# Substitutions in an antibody Fv modelled against a Frondihabitans DUF559 protein

The starting design was an antibody Fv facing a DUF559 domain-containing protein from an unclassified Frondihabitans. All structures and effects on binding were computed, not measured.

Target sequence: MHAVKHLPFEEAVAVLDWACHTRRLDEVDLHRLCARLPKPLRRIAEWVDRDCESVLESIVRTRLRLLGYEVVSQVPVDTVRSIDLVVDGVLGLELDGRAYHESSFESDREKDLAIVLEGRSAMRVSYGMVRRDWPRVEQGIAAAVAMHRGHRRASGMPERHRRLQTP

Starting design: VH: QVQLQQSGAELARPGASVKLSCKATGYDFEIYAIQWVKQRPGQGMEWIGAITPEFDQTRYTQKFKGKATLTADKSSSTAFMQLRSLASEDSAVYYCARMTFSNHGLGFKYWGQGTTLTVSS VL: QAVVTQESALTTSPGETVTLTCRSSTGAIGEDHFANWVQEKPDHLFTGLIGGGGTRLPGVPARFSGSLIGDKAALTITGAQTEDEAIYFCALKDGLHYVFGGGTKLTVL

Predicted complex (target, then binder):
Amino acid sequence: MHAVKHLPFEEAVAVLDWACHTRRLDEVDLHRLCARLPKPLRRIAEWVDRDCESVLESIVRTRLRLLGYEVVSQVPVDTVRSIDLVVDGVLGLELDGRAYHESSFESDREKDLAIVLEGRSAMRVSYGMVRRDWPRVEQGIAAAVAMHRGHRRASGMPERHRRLQTP
Amino acid sequence: QVQLQQSGAELARPGASVKLSCKATGYDFEIYAIQWVKQRPGQGMEWIGAITPEFDQTRYTQKFKGKATLTADKSSSTAFMQLRSLASEDSAVYYCARMTFSNHGLGFKYWGQGTTLTVSS
Amino acid sequence: QAVVTQESALTTSPGETVTLTCRSSTGAIGEDHFANWVQEKPDHLFTGLIGGGGTRLPGVPARFSGSLIGDKAALTITGAQTEDEAIYFCALKDGLHYVFGGGTKLTVL
């Protein structure tokens, strides 16, 4: 993997995520490859997540982890849908890819509603937003996380979670 | 093997400033945040702040804003904490720590040996 | 800022299971607090045991586990050993910041 040595870190993680996700590398292969990398890069396996389903997910996840957020990918929200990234447990972050997509306006809104019904904030970010204005995307994520925590403190108990779970 | 080597003990006068160091080896210094923690004798620990060297991004607990300044030198793989306007309550052991990932969770796995600061009044 | 409270001291015996707990002044500790557990042995020898999500950090013995019990975070040592005598700190995530507890001194007799 000559390309991994010459990429920005987030792109190197994305290449390895894709290789693991598509089963071109297993865990043994990944560690074997990483042992051959230059010394600073040998621990990149710690950043790899075979559950990341796109390059955009990999890049955003890596950036948020570098900033200190807890990030989990592909978190189930119901029997058939998964949240692309959950940030600090409180924000469901949906990432729209660069290519043509067939999802409808209604499908996206139904998913956002499902995220909120589980007690999380929802935010949708496009590939273009990430490429052109990452600082603004980062500020929005920080604000969404802070606002959610402010709501929890003001109410004491998470009443909104209880109401969502108790008809 | 991840190691965090901190600078030696410091003795300072009230009102002075001190700069503590944390040299990192065994990993890519730029991609892991360095955390700073204060421990006073017989007391718990206080999280001071962190720096992410890749972005030169810092964050501080409110109590330490204006007291502590975190910097990093990528070429030497060394993180620094400057403490200003020293007072007796700044006498403590200061640790640097590195987060690590396990099953996609962050943890304070690796710690430096600590630097003892004594502010004599 | 939240106050994180731990038992000041606990005593156990080799082979016993002991549970240390961690409370927050701001309410129940949930998965979104990402409770961490850190061990301090004599001469300021610190190591992390449990990271966010209750995950055991690399190289940590299987007898250590992290969980949420009721409104609290918990560290359970299943089959305590004499070398587990130490001070244990809980840390809770609040945004990009952490708040540490006062520590629990565990004695193993």

Numbering is sequential along each chain. Binder residues are marked VH or VL; unmarked residues belong to the target.

VH lay against helical residues including Trp47, Arg65, Leu66 and Leu67. Both CDR3s met the loop from Gly68 to Glu70, while VL also reached Asp88 and the helix bearing Arg149, Arg152 and Arg153. The starting design served as the first lead.

## 1. VL Gly53Lys

VL Gly53, in CDR-L2, had no stable target contact. Predicted binding improved after the substitution, and this mutant became the current lead. The lysine only grazed Val72, the pose shifted, and VL Lys93 stopped packing against Glu70. These contacts did not explain the gain.

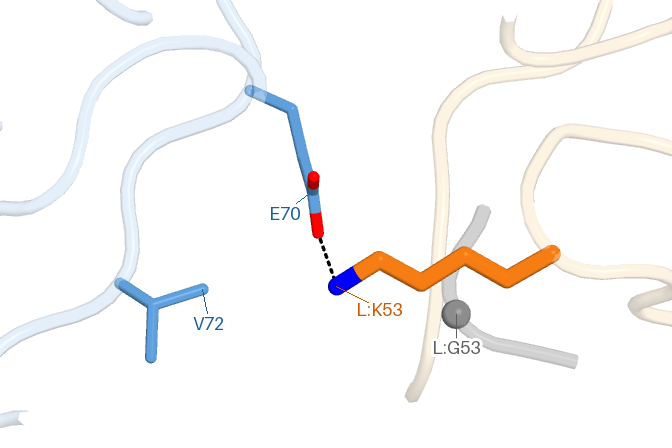
VL Gly53Lys near Glu70 and Val72, with the old residue gray, the new one orange and target residues blue. The close-ups each come from a single predicted structure, whose polar contacts are dashed; the discussion ignores those that don't recur across predictions.

## 2. VL Asp32Arg + His33Trp

In CDR-L1, VL Asp32 packed against Val90 and formed a salt bridge and backbone hydrogen bond with Arg149; VL His33 brushed Arg149 and Glu159. Computed binding weakened, and the current lead was kept. In a shifted pose, the tryptophan lay against Asp88, Gly89, Val90 and Arg149, while the new arginine sat beside Arg120. Trading a salt bridge for like-charge proximity may have contributed.

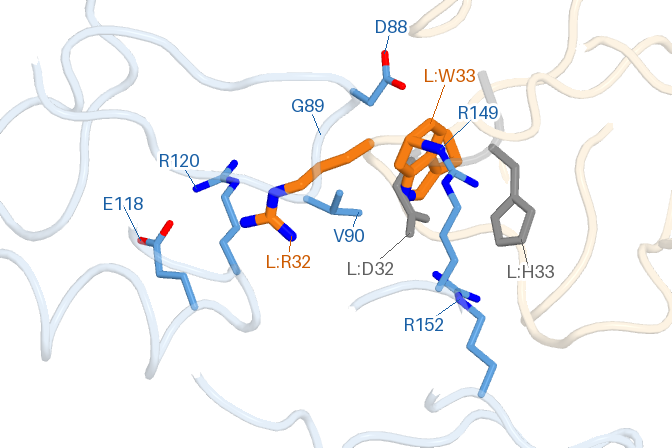
VL Asp32Arg + His33Trp near Asp88, Val90, Arg120 and Arg149, with the old binder laid onto the new pose.

## 3. VL Lys93Glu

VL Lys93, in CDR-L3, paired with Asp88 and hydrogen-bonded to the Gly68 backbone. With glutamate there, the binder was predicted to bind far worse, and the mutant was dropped. No reliable pose emerged. Charge reversal probably removed both bonds and introduced repulsion from Asp88.

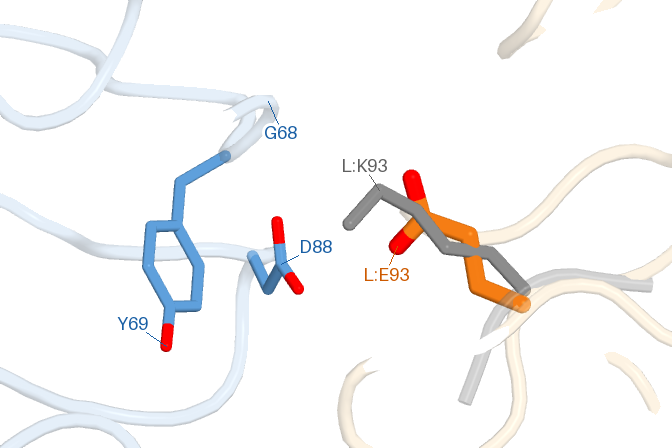
VL Lys93Glu laid onto the earlier pose, with Gly68, Tyr69 and Asp88.

## 4. VH Asp28Leu + VL Lys53Thr

VH Asp28, in CDR-H1, rested against Pro40, and VL Lys53 grazed Val72. The modelled interaction was essentially unaffected, so the current lead stood. Leucine kept the Pro40 contact, threonine made no stable contact, and the VL Asp32 salt bridge moved from Arg149 to Arg152. Unless the substitutions offset each other, neither original charge was essential.

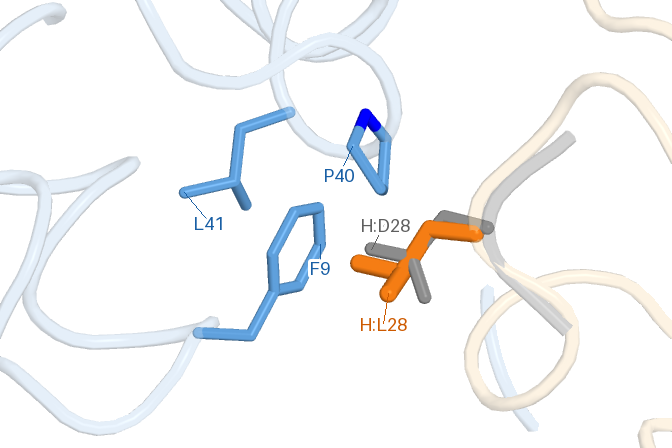
VH Asp28Leu with Phe9, Pro40 and Leu41.

## 5. VH Tyr110Glu + VL His33Asp

VH Tyr110, in CDR-H3, had no lasting target contact, and VL His33 only brushed Arg149 and Glu159. The pair seemed to help predicted binding and entered the current lead. VL Asp33 formed salt bridges with Arg149 and Arg152, and VL Asp94 gained one with Arg153, although VL Asp32 lost its bridge to Arg149. VH Glu110 made no stable contact. Added negative charge plausibly suited the arginine-rich helix, but neither substitution was tested alone.

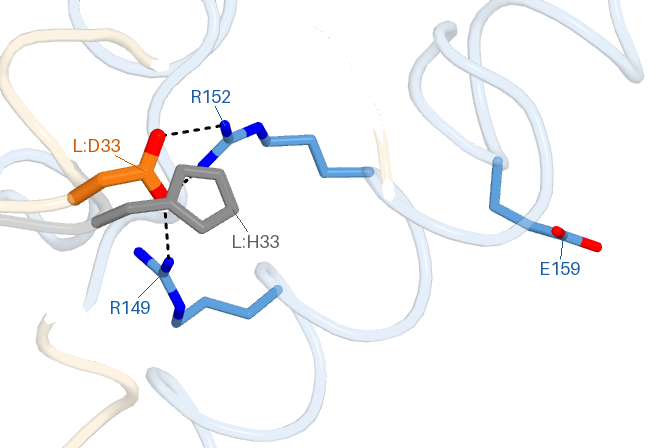
VL His33Asp with Arg149, Arg152 and Glu159.

## 6. VH Phe101His + Leu106Gln

In CDR-H3, VH Phe101 contacted Glu46, Trp47 and Arg65; VH Leu106 packed against Gly68 and Glu70, its backbone hydrogen-bonding to the latter. Predicted binding was about unchanged, and the pair was not retained. Histidine lost Glu46 but kept its other neighbours and hydrogen-bonded to Arg65. Glutamine preserved the Glu70 contacts and bonded to the Tyr69 backbone. Polar contacts apparently compensated for lost packing.

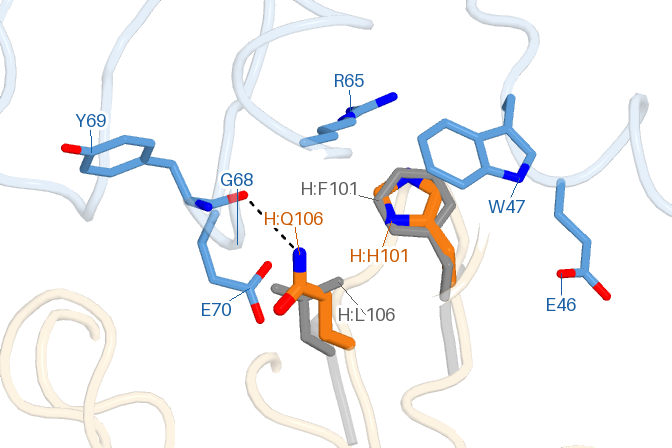
VH Phe101His + Leu106Gln with Glu46, Trp47, Arg65, Gly68, Tyr69 and Glu70.

## 7. VH Phe101Asp + Leu106Gly

These substitutions removed the same ring from beside Trp47 and Arg65, and the leucine from Gly68 and Glu70. Computed binding strength persisted, leaving the current lead in place. The pose shifted, aspartate paired with Arg65, and glycine held no contact. VH Ser102 took over at Gly68 and Glu70, suggesting that the loop could compensate by rearranging.

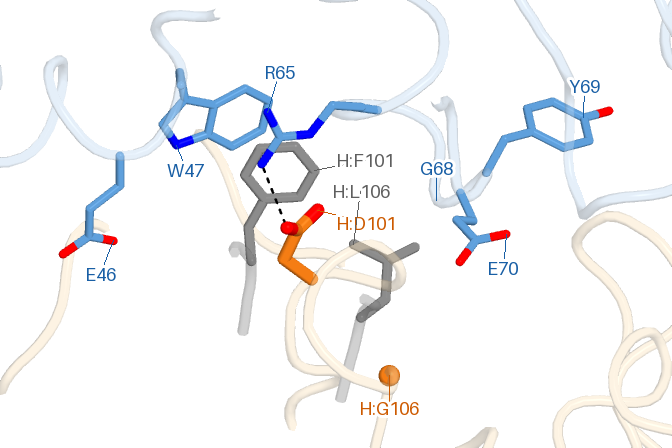
VH Phe101Asp + Leu106Gly with Glu46, Trp47, Arg65, Gly68, Tyr69 and Glu70.

## 8. VL Phe34Arg

VL Phe34, in CDR-L1, lay against Glu70 and Asp88. With arginine there, the binder was expected to bind worse, and the mutant was set aside. Arginine nevertheless kept both contacts, formed a salt bridge with Glu70 and hydrogen-bonded to the Asp88 backbone. The contacts did not explain the loss; desolvating a flexible, charged side chain may have been costly.

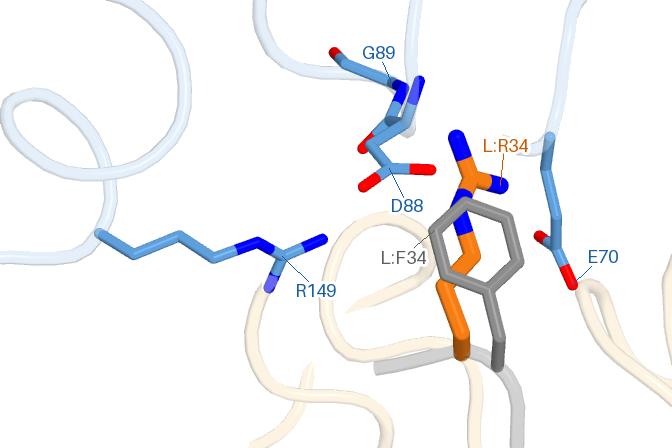
VL Phe34Arg with Glu70, Asp88, Gly89 and Arg149.

## 9. VH Ile31Leu

VH Ile31, in CDR-H1, nestled against Phe9, Trp47 and Leu66. The predicted interaction was largely unaffected, and isoleucine was kept. Leucine lost Trp47 but retained Phe9 and Leu66, so this hydrophobic patch appeared to accept either shape.

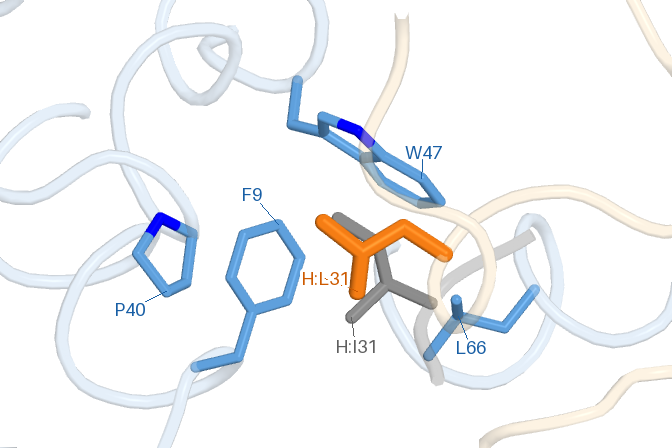
VH Ile31Leu with Phe9, Pro40, Trp47 and Leu66.

## 10. VL Gly52Lys + Asp94Tyr

VL Gly52, in CDR-L2, skimmed Glu70, while VL Asp94, in CDR-L3, formed salt bridges with Arg149 and Arg153. The pair seemed to hurt computed binding severely and was discarded. Tyrosine merely grazed Arg149. Lysine paired with Glu70, but VH Leu106 lost its hold on that residue. The missing salt bridges, competition for Glu70, or both could have been responsible.

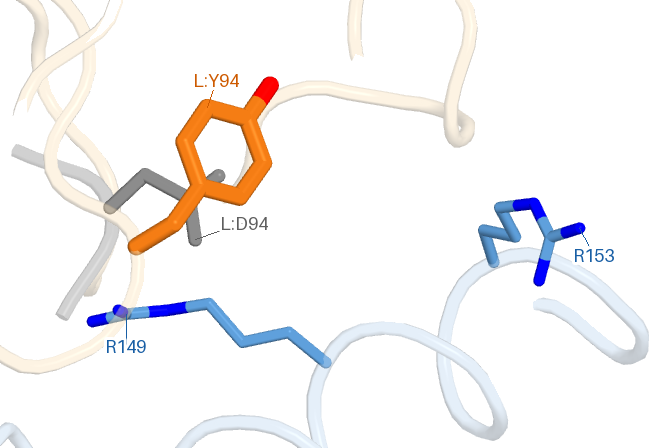
VL Asp94Tyr with Arg149 and Arg153.

## 11. VH Ala33Gly + Phe101His + His104Gly + Phe108Tyr

VH Ala33 in CDR-H1 and VH Phe108 in CDR-H3 lacked stable target contacts. VH Phe101 contacted Glu46, Trp47 and Arg65, and VH His104 brushed Glu70. Predicted binding improved, and all four substitutions joined the current lead.

VH His101 packed against Trp47 and Arg65 and hydrogen-bonded to the Arg65 backbone; the other new residues made no lasting contact. VH Thr52 reached Leu67 and VH Met99 reached Gly68, while VH Ile31 left Leu66. The loops may have settled more favorably, but no single substitution could be credited, and VH His101 had brought no gain in mutant 6.

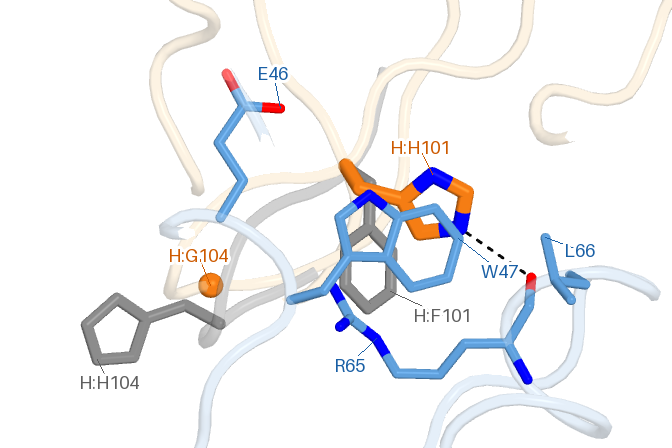
VH Phe101His + His104Gly with Glu46, Trp47, Arg65 and Leu66.

## 12. VL Lys93Glu

In the current lead, VL Lys93 retained its bonds to Gly68 and Asp88, packed against Glu70 and hydrogen-bonded through its backbone to Arg149. Computed binding strength fell sharply, and lysine was kept. As in mutant 3, no dependable pose was found, consistent with a carboxylate being repelled at this acidic site.

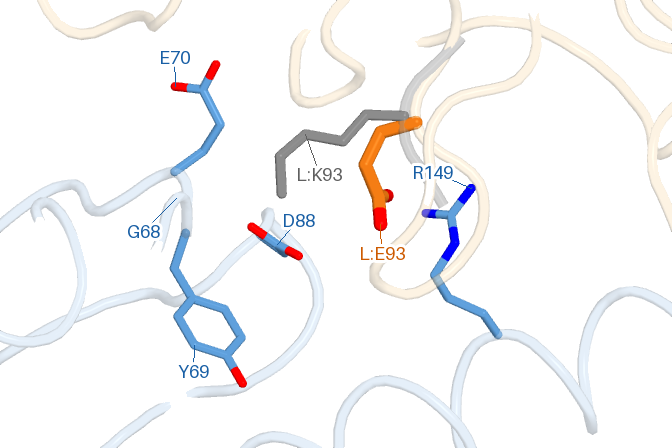
VL Lys93Glu laid onto the earlier pose, with Gly68, Tyr69, Glu70, Asp88 and Arg149.

## 13. VL Ala28Pro + Phe34Arg

VL Ala28, in CDR-L1, had no stable target contact, whereas VL Phe34 lay against Glu70 and Asp88. This mutant was predicted to bind far worse and was not adopted. Proline made no contact. Arginine again paired with Glu70 but no longer reached Asp88, and VL Asp32 lost its salt bridge to Arg152. Given mutant 8, the arginine was the likelier cause.

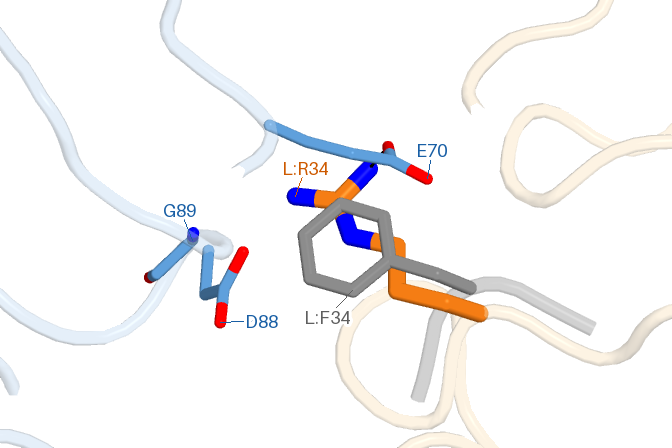
VL Phe34Arg with Glu70, Asp88 and Gly89.

## 14. VL Ala28Pro

Here the non-contacting VL Ala28 was replaced alone. The modelled interaction was about the same, and the current lead stood. Proline likewise made no stable contact. Its tolerance implicated the arginine in mutant 13, although the two might have been worse together.

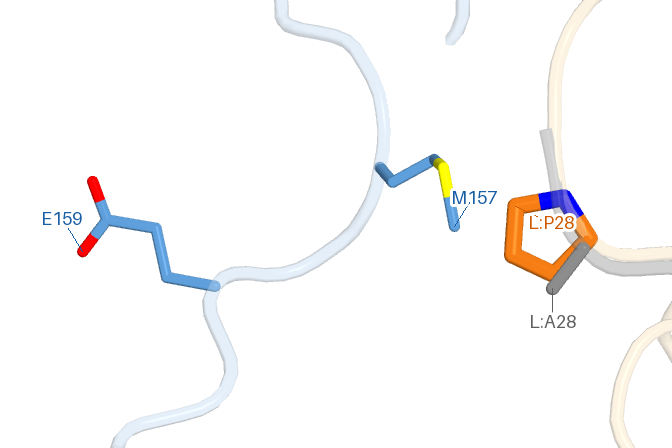
VL Ala28Pro with Met157 and Glu159.

## 15. VH Leu106Glu + VL Asp32His

VH Leu106 contacted Gly68 and Glu70; VL Asp32 packed against Val90, paired with Arg152 and made a backbone hydrogen bond to Arg149. The pair seemed to hurt predicted binding and was dropped. Glutamate left Glu70 for a salt bridge with Arg65, and VH Tyr32 lost Trp47. Histidine lay against Asp88 and Gly89, keeping the backbone bond but not the salt bridge. Either substitution could have caused the decline.

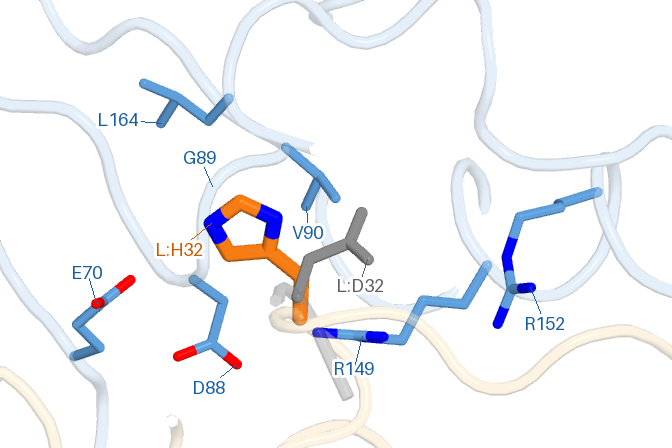
VL Asp32His with Asp88, Gly89, Val90, Arg149 and Arg152.

## The best design and what the predictions favored

Mutant 11 was the best overall, predicted to bind far better than the start, with a moderately confident interface. It carried VH Ala33Gly + Phe101His + His104Gly + Phe108Tyr + Tyr110Glu and VL His33Asp + Gly53Lys.

Final design: VH: QVQLQQSGAELARPGASVKLSCKATGYDFEIYGIQWVKQRPGQGMEWIGAITPEFDQTRYTQKFKGKATLTADKSSSTAFMQLRSLASEDSAVYYCARMTHSNGGLGYKEWGQGTTLTVSS VL: QAVVTQESALTTSPGETVTLTCRSSTGAIGEDDFANWVQEKPDHLFTGLIGGKGTRLPGVPARFSGSLIGDKAALTITGAQTEDEAIYFCALKDGLHYVFGGGTKLTVL

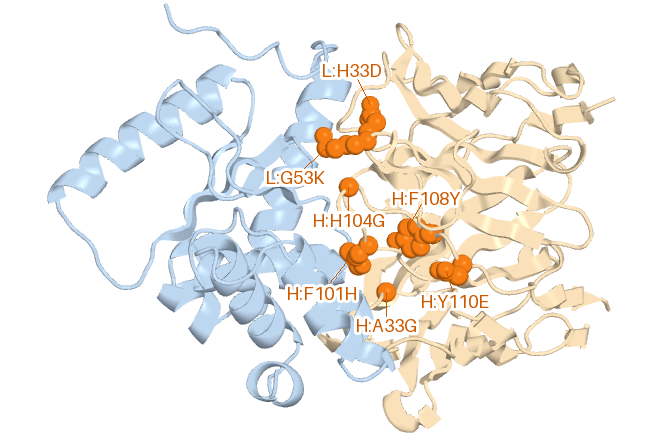
The final complex, with the target pale blue, the binder pale orange and side chains differing from the start as orange spheres.

The predictions most clearly favored lysine over glutamate at VL 93, facing Asp88 and the Gly68 backbone. They also favored aspartates at VL 32, 33 and 94 against Arg149, Arg152 and Arg153, although those positions changed only in combinations. Beside Glu70 and Asp88, VL 34 did better with phenylalanine than arginine.

VH supplied packing around Trp47, Leu66 and Leu67 through VH Tyr32, Thr52, Phe55 and His101, and its tested positions were more permissive. VH 31 accepted either isoleucine or leucine, and VH 101 and 106 tolerated certain polar or smaller replacements in combination. The predictions argued against reversing the charge at VL 93, removing acids opposite the arginine-rich helix, and assuming that a new salt bridge to Glu70 would strengthen binding.